The target is a GGDEF domain-containing protein from Chloroflexota: MVTHSYPNKPLDWSGALQRRVFLDEAVTEFRKFQRYGHPFAFLILDIDEWQAFSQRTAPQIAETVLKQLVTALTQMLREHDRIGRLGSDEFGVLLLETDRQAALRTAERIRQDCAALVFSLGEQDYTLTLSIGGSLPRVEDSSFEKVFLRADQALQRAKQNGRNRVELE

The starting binder is a nanobody, numbered sequentially along its chain rather than by an antibody scheme: QVQLVESGGGLVQPGGSLRLSCAASGSISSLPDVGWYRQAPGEQRESVASMSSGGDTNYADSVKGRFTISRDNAKNTVALQMNSLKPEDTAVYYCHAILIARRRVTDYWGQGTQVTVSS

Folding the sequences together gives this model.
Amino acid sequence: MVTHSYPNKPLDWSGALQRRVFLDEAVTEFRKFQRYGHPFAFLILDIDEWQAFSQRTAPQIAETVLKQLVTALTQMLREHDRIGRLGSDEFGVLLLETDRQAALRTAERIRQDCAALVFSLGEQDYTLTLSIGGSLPRVEDSSFEKVFLRADQALQRAKQNGRNRVELE
Amino acid sequence: QVQLVESGGGLVQPGGSLRLSCAASGSISSLPDVGWYRQAPGEQRESVASMSSGGDTNYADSVKGRFTISRDNAKNTVALQMNSLKPEDTAVYYCHAILIARRRVTDYWGQGTQVTVSS
């Protein structure tokens, strides 16, 4: 395997890209879509029942689980895909060169694989599920914010419809 | 099973430098996430630097510009170059890795190496 240079991009402490860095990359992908028609998908991942989990565990346990989750999510993605921290229990994913059908398959794989993982902390094991909302850019979108808002609306439907599910706009 | 062993700690004067090294051994397929933590007496353990499998990094604000994390995947080693050391950097430094195997996500920690910055 050929060793390649590792870009030194700023990460959040969880191991995901910092919010501003991630969103700048998302805007860049949106401009590529506008200019060249390069498809991408944007997903918002939200950890189901995170507030309840974090309230019943020590802060260090919750931090470790987040780091473990980000490590697992990163391994589920291709080298060119991006994961960033959007909030305390929310992550963004950019799926580059990805149409709607591929985005749905990938988001479902992420949800299923995460649900099947065991997060091990010493003698205690934890499981988590994700609700996922996603969207793709449309030719009528004036900015990446439109893509973001649709993904957020899809995420809210996933939560309202029982959590541990994927919704794409 | 994975084992992490740190080396390179010691006593140094303020403004000096140290290089910590961590060797990973055992049954591993790769090192997807590696990092360094530190803990001073009476304080909680804190992240100092981390690196993803793709080479992206995170540094604590207190060490940015002074510390550099690096890794050599061929040798399964992780290093922390510490420059311009301050008394506040005095702590036990721990190597850390996260491994995913058979649908289980597990943390691994080294035994720790003492760094003391004092005149």
């Amino acid at each position: 395997m050929v060793t390649h240079s590792y870009p030194n991009k700023p990460l959040d402490w969880s191991g995901a890209l910092q919010r501003r860095v991630f969103l700048d990359e998302a805007v860049t992908e949106f401009r590529k879509f506008q200019r060249y028609g390069h498809p991408f998908a944007f997903l918002i991942l939200d950890i189901d029942e995170w507030q309840a989990f974090s309230q019943r565990t020590a802060p260090q346990i919750a931090e470790t689980v987040l780091k473990q989750l980000v490590t697992a999510l990163t391994q589920m993605l291709r080298e060119h895909d991006r994961i960033g921290r959007l909030g305390s229990d929310e992550f963004g994913v950019l799926l580059l060169e990805t149409d709607r059908q591929a985005a749905l398959r990938t988001a479902e794989r992420i949800r299923q694989d995460c649900a099947a993982l065991v997060f091990s902390l010493g003698e205690q094991d934890y499981t988590l599920t994700l609700s996922i909302g996603g969207s793709l850019p449309r030719v009528e979108d004036s900015s990446f914010e439109k893509v973001f808002l649709r993904a957020d609306q899809a995420l809210q439907r996933a939560k309202q419809n029982g959590r541990n599910r994927v919704e794409l706009e | 099973q994975v084992q992490l062993v740190e080396s390179g700690g010691g006593l140094v004067q303020p403004g000096g430098s140290l290089r910590l090294s961590c060797a990973a051994s055992g049954s591993i397929s790769s090192l997807p996430d590696v990092g360094w933590y530190r803990q001073a007496p009476g304080e909680q353990r804190e992240s100092v630097a981390s690196m993803s499998s793709g080479g992206d990094t995170n540094y604590a604000d207190s060490v940015k510009g002074r510390f550099t994390i690096s890794r050599d995947n061929a040798k399964n080693t992780v290093a922390l170059q510490m420059n311009s050391l301050k008394p506040e950097d005095t702590a036990v430094y721990y190597c850390h890795a996260i491994l995913i195997a058979r649908r289980r996500v597990t943390d691994y920690w080294g035994q720790g190496t003492q760094v003391t910055v004092s005149s």

The site spans a helix, a strand and an N-terminal loop of the target. The helix, from Lys67 to Gln75, supports the binder's Pro32 and Asp33 in CDR1 and Ile98 and Ile100 in CDR3. Further along CDR3, Arg103 and Val105 pair their backbones with the target strand at Val118 and Ser120, while CDR2 residues 56 to 58 lie along the target loop around Leu11. All structures and binding changes here are computed predictions, not measurements.

The first design combines S53R and D107L, and is predicted to strongly disfavor binding. In the starting baseline, the binder's Ser53 in CDR2 only grazes the target's Thr74, while Asp107 in CDR3 hydrogen-bonds to the target's Gln68. A leucine side chain cannot make that bond, and arginine needs much more room than serine. Either could matter, but the variant finds no convincing position on the target, so there are no new contacts to inspect.

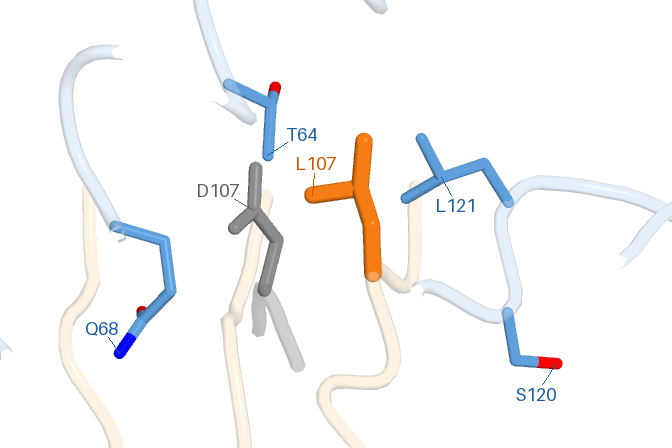
D107L, with the old side chain in gray, the new one in orange, and the target's Thr64, Gln68, Ser120 and Leu121 in blue. In every panel, a dashed line is a polar contact in that particular model; some don't hold up in repeat predictions, and the text doesn't count them.

If D56I and T106Q are tested together, they should come out behind the baseline. The binder's Asp56 rests against Lys9 and Leu11 of the target loop, and isoleucine hardly reaches either. In CDR3, glutamine settles against the target's Ser120, which Thr106 only brushed. My inference is that the looser loop contact outweighs that gain, though the replacements are not separated.

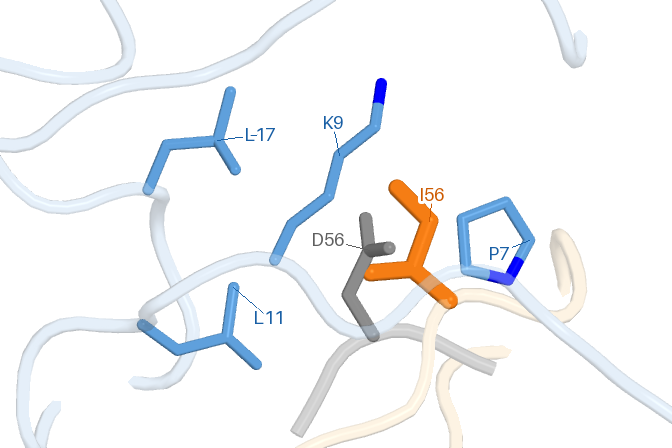
D56I beside the target's Pro7, Lys9, Leu11 and Leu17.

There is reason to expect that D107H makes binding much weaker. This replacement is made alone, and it is enough to leave the binder without a reliable placement. Histidine can form hydrogen bonds, but its ring may be too bulky or wrongly oriented to stand in for aspartate beside the target's Gln68.

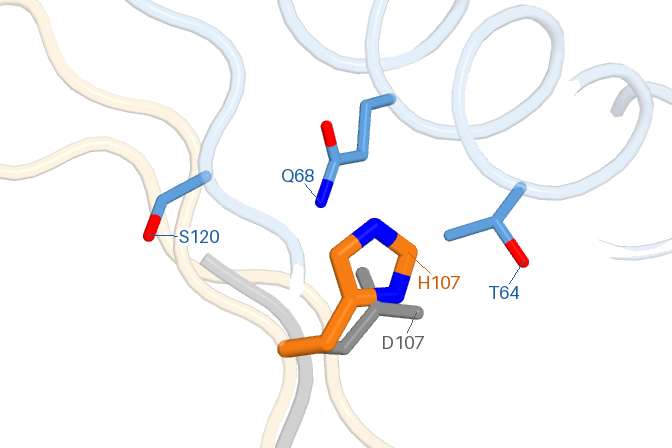
D107H, laid onto the baseline's pose, with the target's Thr64, Gln68 and Ser120.

Here's my read on R104D: probably a large loss in affinity. The binder's Arg104 lies across Val118 and Ser120 of the target strand and forms a salt bridge with the target's Asp125. Aspartate is too short to cover the same surface and would bring a negative charge toward another. That plausibly explains why no well-defined complex emerges.

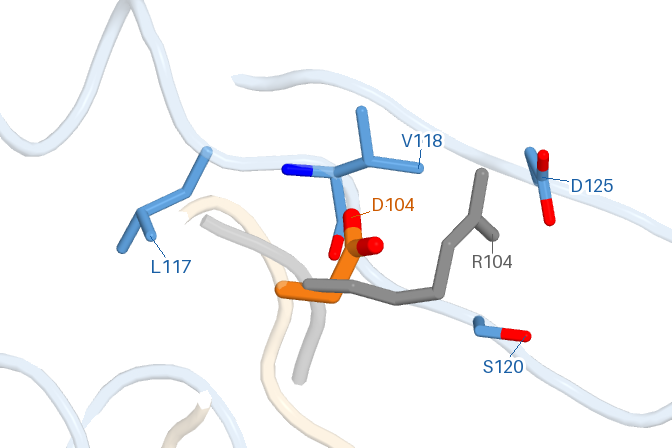
R104D, laid onto the baseline's pose, with the target's Leu117, Val118, Ser120 and Asp125.

Pairing S53N with R104Q is predicted to weigh heavily against binding, again with no dependable structure. Glutamine avoids charge repulsion but still cannot form the salt bridge to the target's Asp125. Since the binder's Ser53 has so little contact to lose, I suspect the missing arginine, although S53N may contribute.

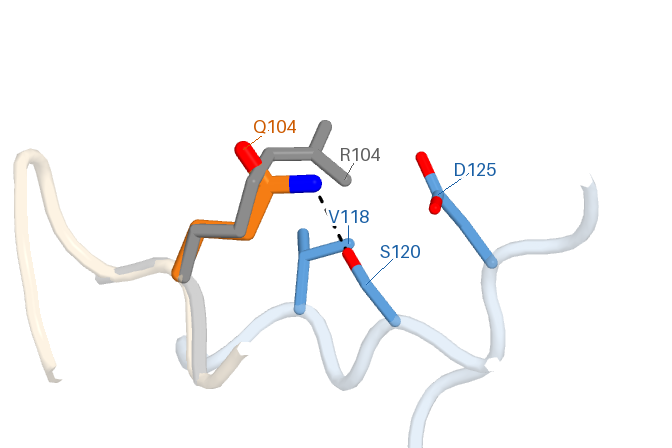
R104Q with the target's Val118, Ser120 and Asp125.

A design carrying N58D and D107Q should come out far behind the baseline. The binder's Asn58 sits against the target's Leu11 and Asp12, so aspartate there would put two acids side by side. At binder position 107, glutamine lengthens and neutralizes the side chain that bonded to the target's Gln68. Both are reasonable suspects, and the modelled complex is too uncertain to decide between them.

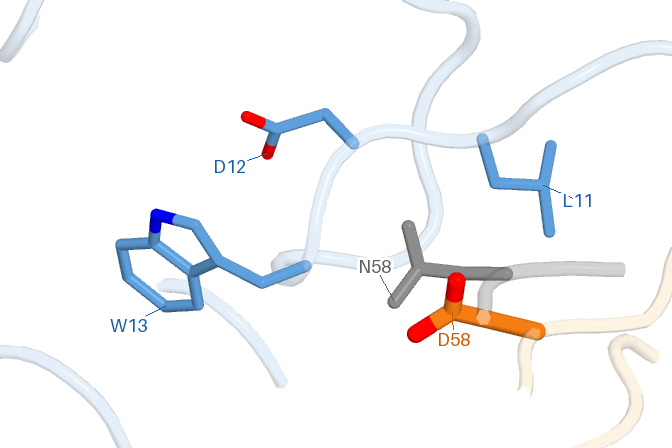
N58D with the target's Leu11, Asp12 and Trp13.

With G54S and D107G together, there is reason to expect stronger binding. Gly107 gives up aspartate's hydrogen bond to the target's Gln68 and instead bonds backbone to backbone with the target's Ser120, extending the strand pairing. So aspartate is not indispensable here, and glycine may allow a backbone arrangement that leucine, histidine and glutamine do not. In CDR2, Gly54 grazed the target's Pro7, while Ser54 holds no consistent contact. That points toward D107G without isolating it.

The interface also shifts elsewhere. The binder's Ser47 and Asn58 now meet the target's Trp13, and Asn58 bonds to the backbone of the target's Asp12. In exchange, the binder's Asp33, Asp56 and Arg104 lose their packing against the target's Thr71, Leu11 and Ser120, respectively. Both replacements enter the baseline.

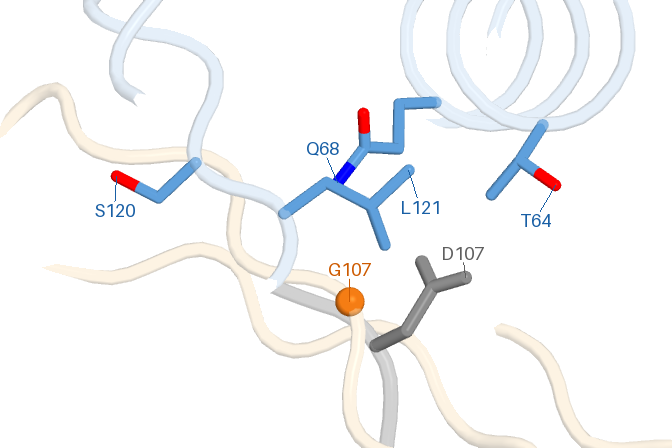
D107G with the target's Thr64, Gln68, Ser120 and Leu121.

My read on G55D with V105Y is a probable steep drop in affinity. The binder's Gly55 has no regular partner, but Val105 nestles among the target's Gln68, Leu117 and Phe119 while its backbone pairs with the strand. A tyrosine ring could overfill that space between helix and strand and disrupt the pairing. This remains an inference, because the variant cannot be placed with any certainty.

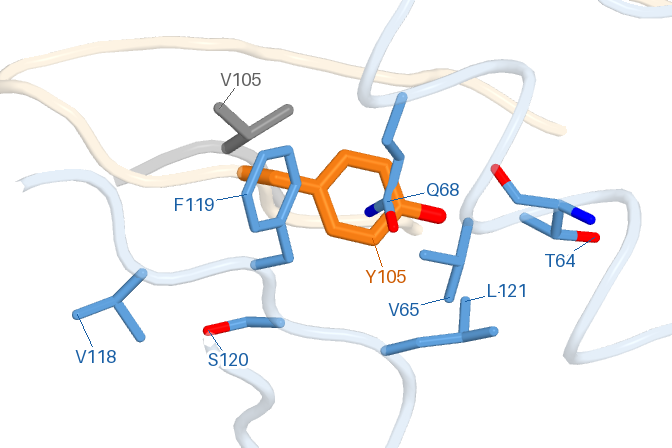
V105Y, laid onto the baseline's pose, with target residues including Gln68, Val118, Phe119 and Ser120.

D56F and R104T together are computed to disfavor binding severely, and yield no trustworthy complex. In this baseline the binder's Asp56 only skims the target loop, where phenylalanine would add considerable bulk. Arg104 has more to lose: packing on the target's Val118, a hydrogen bond to its Ser120 and the salt bridge to its Asp125. Threonine has neither arginine's reach nor its charge, which fits the earlier losses with aspartate and glutamine.

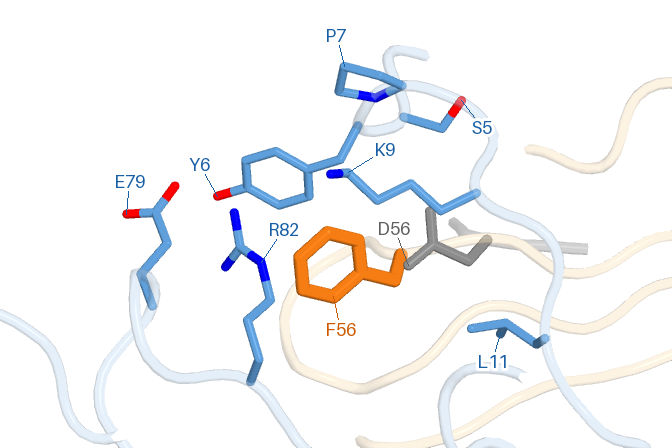
D56F with target residues including Tyr6, Pro7, Lys9 and Leu11.

If S52N is tested with S54G, which restores the original glycine, the design should come out ahead of the baseline. Neither CDR2 position keeps a stable contact with the target before or after, and the binder's Ala60 loses its packing against the target's Trp13. The contacts do not explain the gain, though an effect on the shape of the CDR2 turn is conceivable. The baseline now carries S52N and D107G.

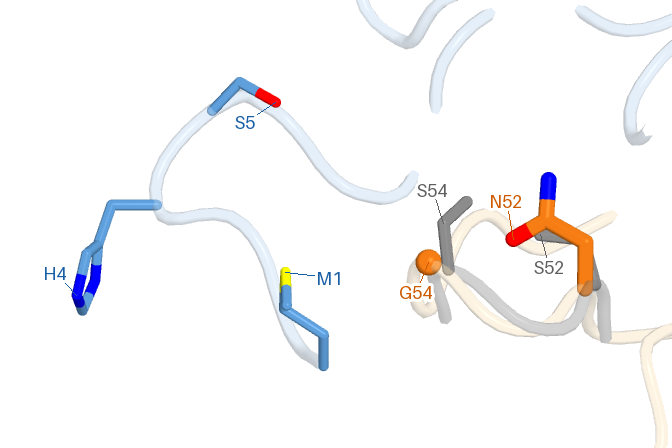
S54G and S52N with the target's Met1, His4 and Ser5.

There is reason to expect that G55I weakens binding. Where the binder's Gly55 had no lasting contact, isoleucine manages only a glancing one with the target's Ser5, and the binder's Asp33 stops packing against the target's Lys67. A branched, hydrophobic side chain may constrain this part of CDR2 while burying almost nothing in return.

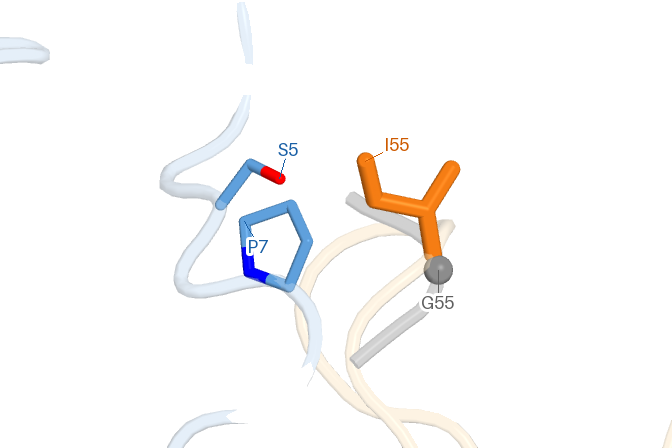
G55I with the target's Ser5 and Pro7.

For T106E, my read is a likely loss in predicted affinity. Glutamate lies against the target's Ser120, as threonine does, but the neighboring binder residue Arg104 loses its hydrogen bond to that serine. A new bond from the binder's Asp56 to the backbone of the target's Tyr6 apparently does not compensate. The longer side chain may disturb the fit along the strand, which would also agree with the earlier design containing T106Q.

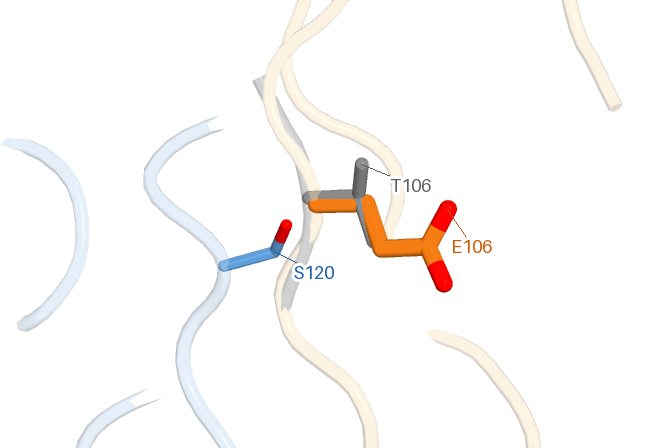
T106E with the target's Ser120.

N58Y, within CDR2, is predicted to favor binding. Asn58 was hydrogen-bonding to the backbone of the target's Leu11 and Asp12, and tyrosine trades those bonds for packing across the target's Leu11, Asp12 and Trp13. Its neighbors engage too: the binder's Asp56 bonds to the backbone of the target's Lys9 and packs against its Leu11, while the binder's Thr57 recovers backbone pairing with that leucine.

Some packing is lost, between the binder's Asp33 and the target's Lys67 and between the binder's Ser47 and the target's Trp13. Even so, a broad aromatic face seems to suit this partly hydrophobic loop and to help seat CDR2 along it. N58Y joins the baseline.

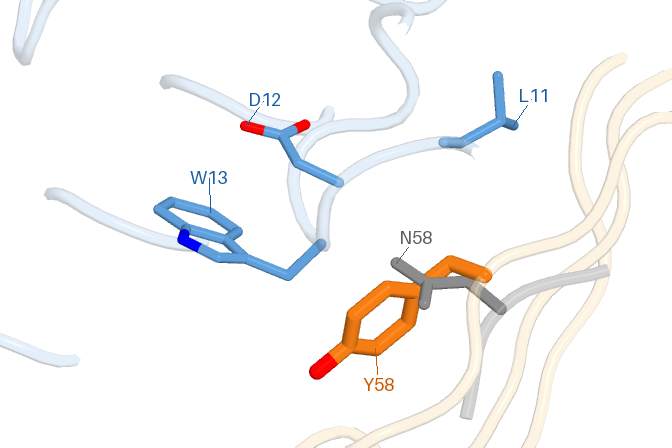
N58Y with the target's Leu11, Asp12 and Trp13.

Tested together, S53T and G55D should come out about level with the baseline. The binder's Ser53 by now hydrogen-bonds to the target's Gln75, which threonine only brushes, and Asp55 is as marginal against the target's Asn8 as glycine was. Unless the two effects cancel, that hydrogen bond contributes little. Tolerance of G55D also suggests that V105Y drove the earlier drop, albeit on a different baseline. Neither replacement is kept.

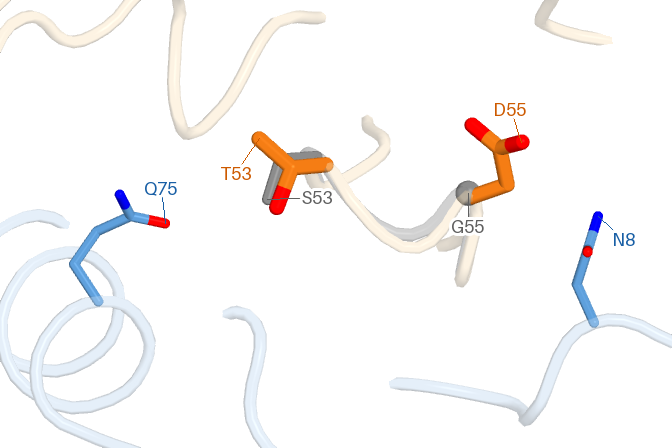
S53T and G55D with the target's Asn8 and Gln75.

With D33R and Y58T, there is reason to expect far weaker binding. The binder's Asp33 forms a salt bridge with the target's Lys67, whereas arginine reverses the charge and bonds to the target's Thr71 instead. The lysine also swaps its hydrogen bond from the binder's Ser50 to Tyr37. At the target loop, the binder's Thr58 retains only Leu11 of the surface that tyrosine covered. Nearby, the binder's Asp56 gains a salt bridge to the target's Lys9 but loses its bond to that residue's backbone and its packing on Leu11. Both helix and loop contacts suffer, so neither replacement can take all the blame.

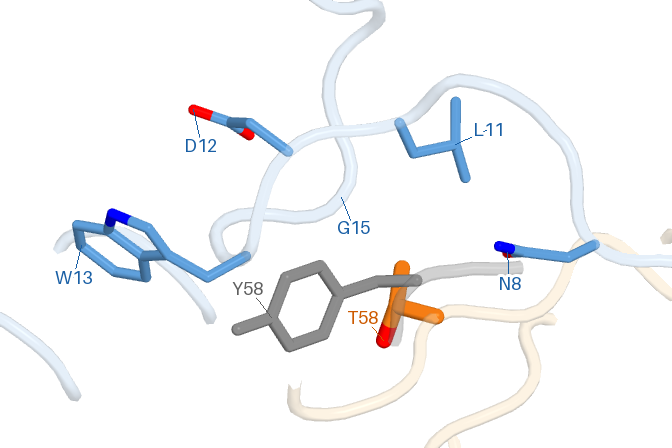
Y58T with the target's Asn8, Leu11, Asp12, Trp13 and Gly15.

The best design overall carries S52N, N58Y and D107G, has a confidently modelled interface, and is predicted to bind far better than the start: QVQLVESGGGLVQPGGSLRLSCAASGSISSLPDVGWYRQAPGEQRESVASMNSGGDTYYADSVKGRFTISRDNAKNTVALQMNSLKPEDTAVYYCHAILIARRRVTGYWGQGTQVTVSS

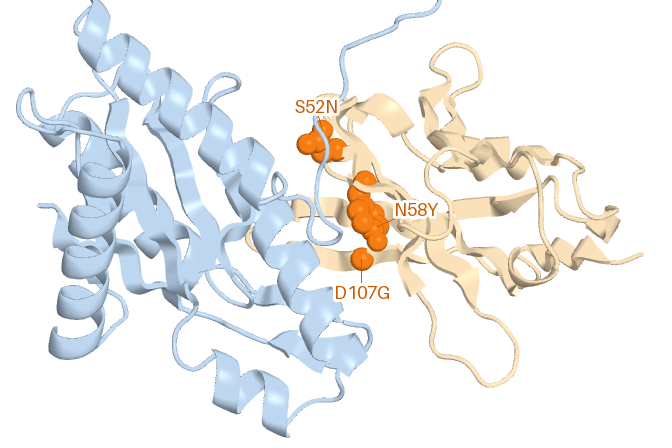
The whole final complex, with the target in pale blue, the binder in pale orange, and side chains that differ from the start as orange spheres.

The predictions favor a binder that holds the strand, helix and loop together. Along the strand, they favor CDR3 backbone pairing with the target's Val118 and Ser120, a long, positive Arg104 reaching the target's Asp125, and compact side chains at Val105 and Thr106. Glycine appears to suit binder position 107, although it arrived with another replacement and its backbone bond is not among the final contacts. Against the helix, the binder's Pro32, Ile98 and Ile100 supply nonpolar packing, while an acidic Asp33 and the small, polar Ser50 engage the target's Lys67. At the loop, the preference is for an aromatic Tyr58 over the target's Leu11 to Trp13, with the binder's Asp56 and Thr57 bonding to the loop's backbone. Asn52 with Gly54 is favored in CDR2 without any evident direct contact.

On the binder, the predictions argue against removing Arg104, lengthening residue 106, putting a bulky side chain at 107 or placing isoleucine at 55. On the less certain evidence of paired replacements, they also discourage a large ring at 105, hydrophobic residues at 56, aspartate or threonine at 58, and a positive charge at 33.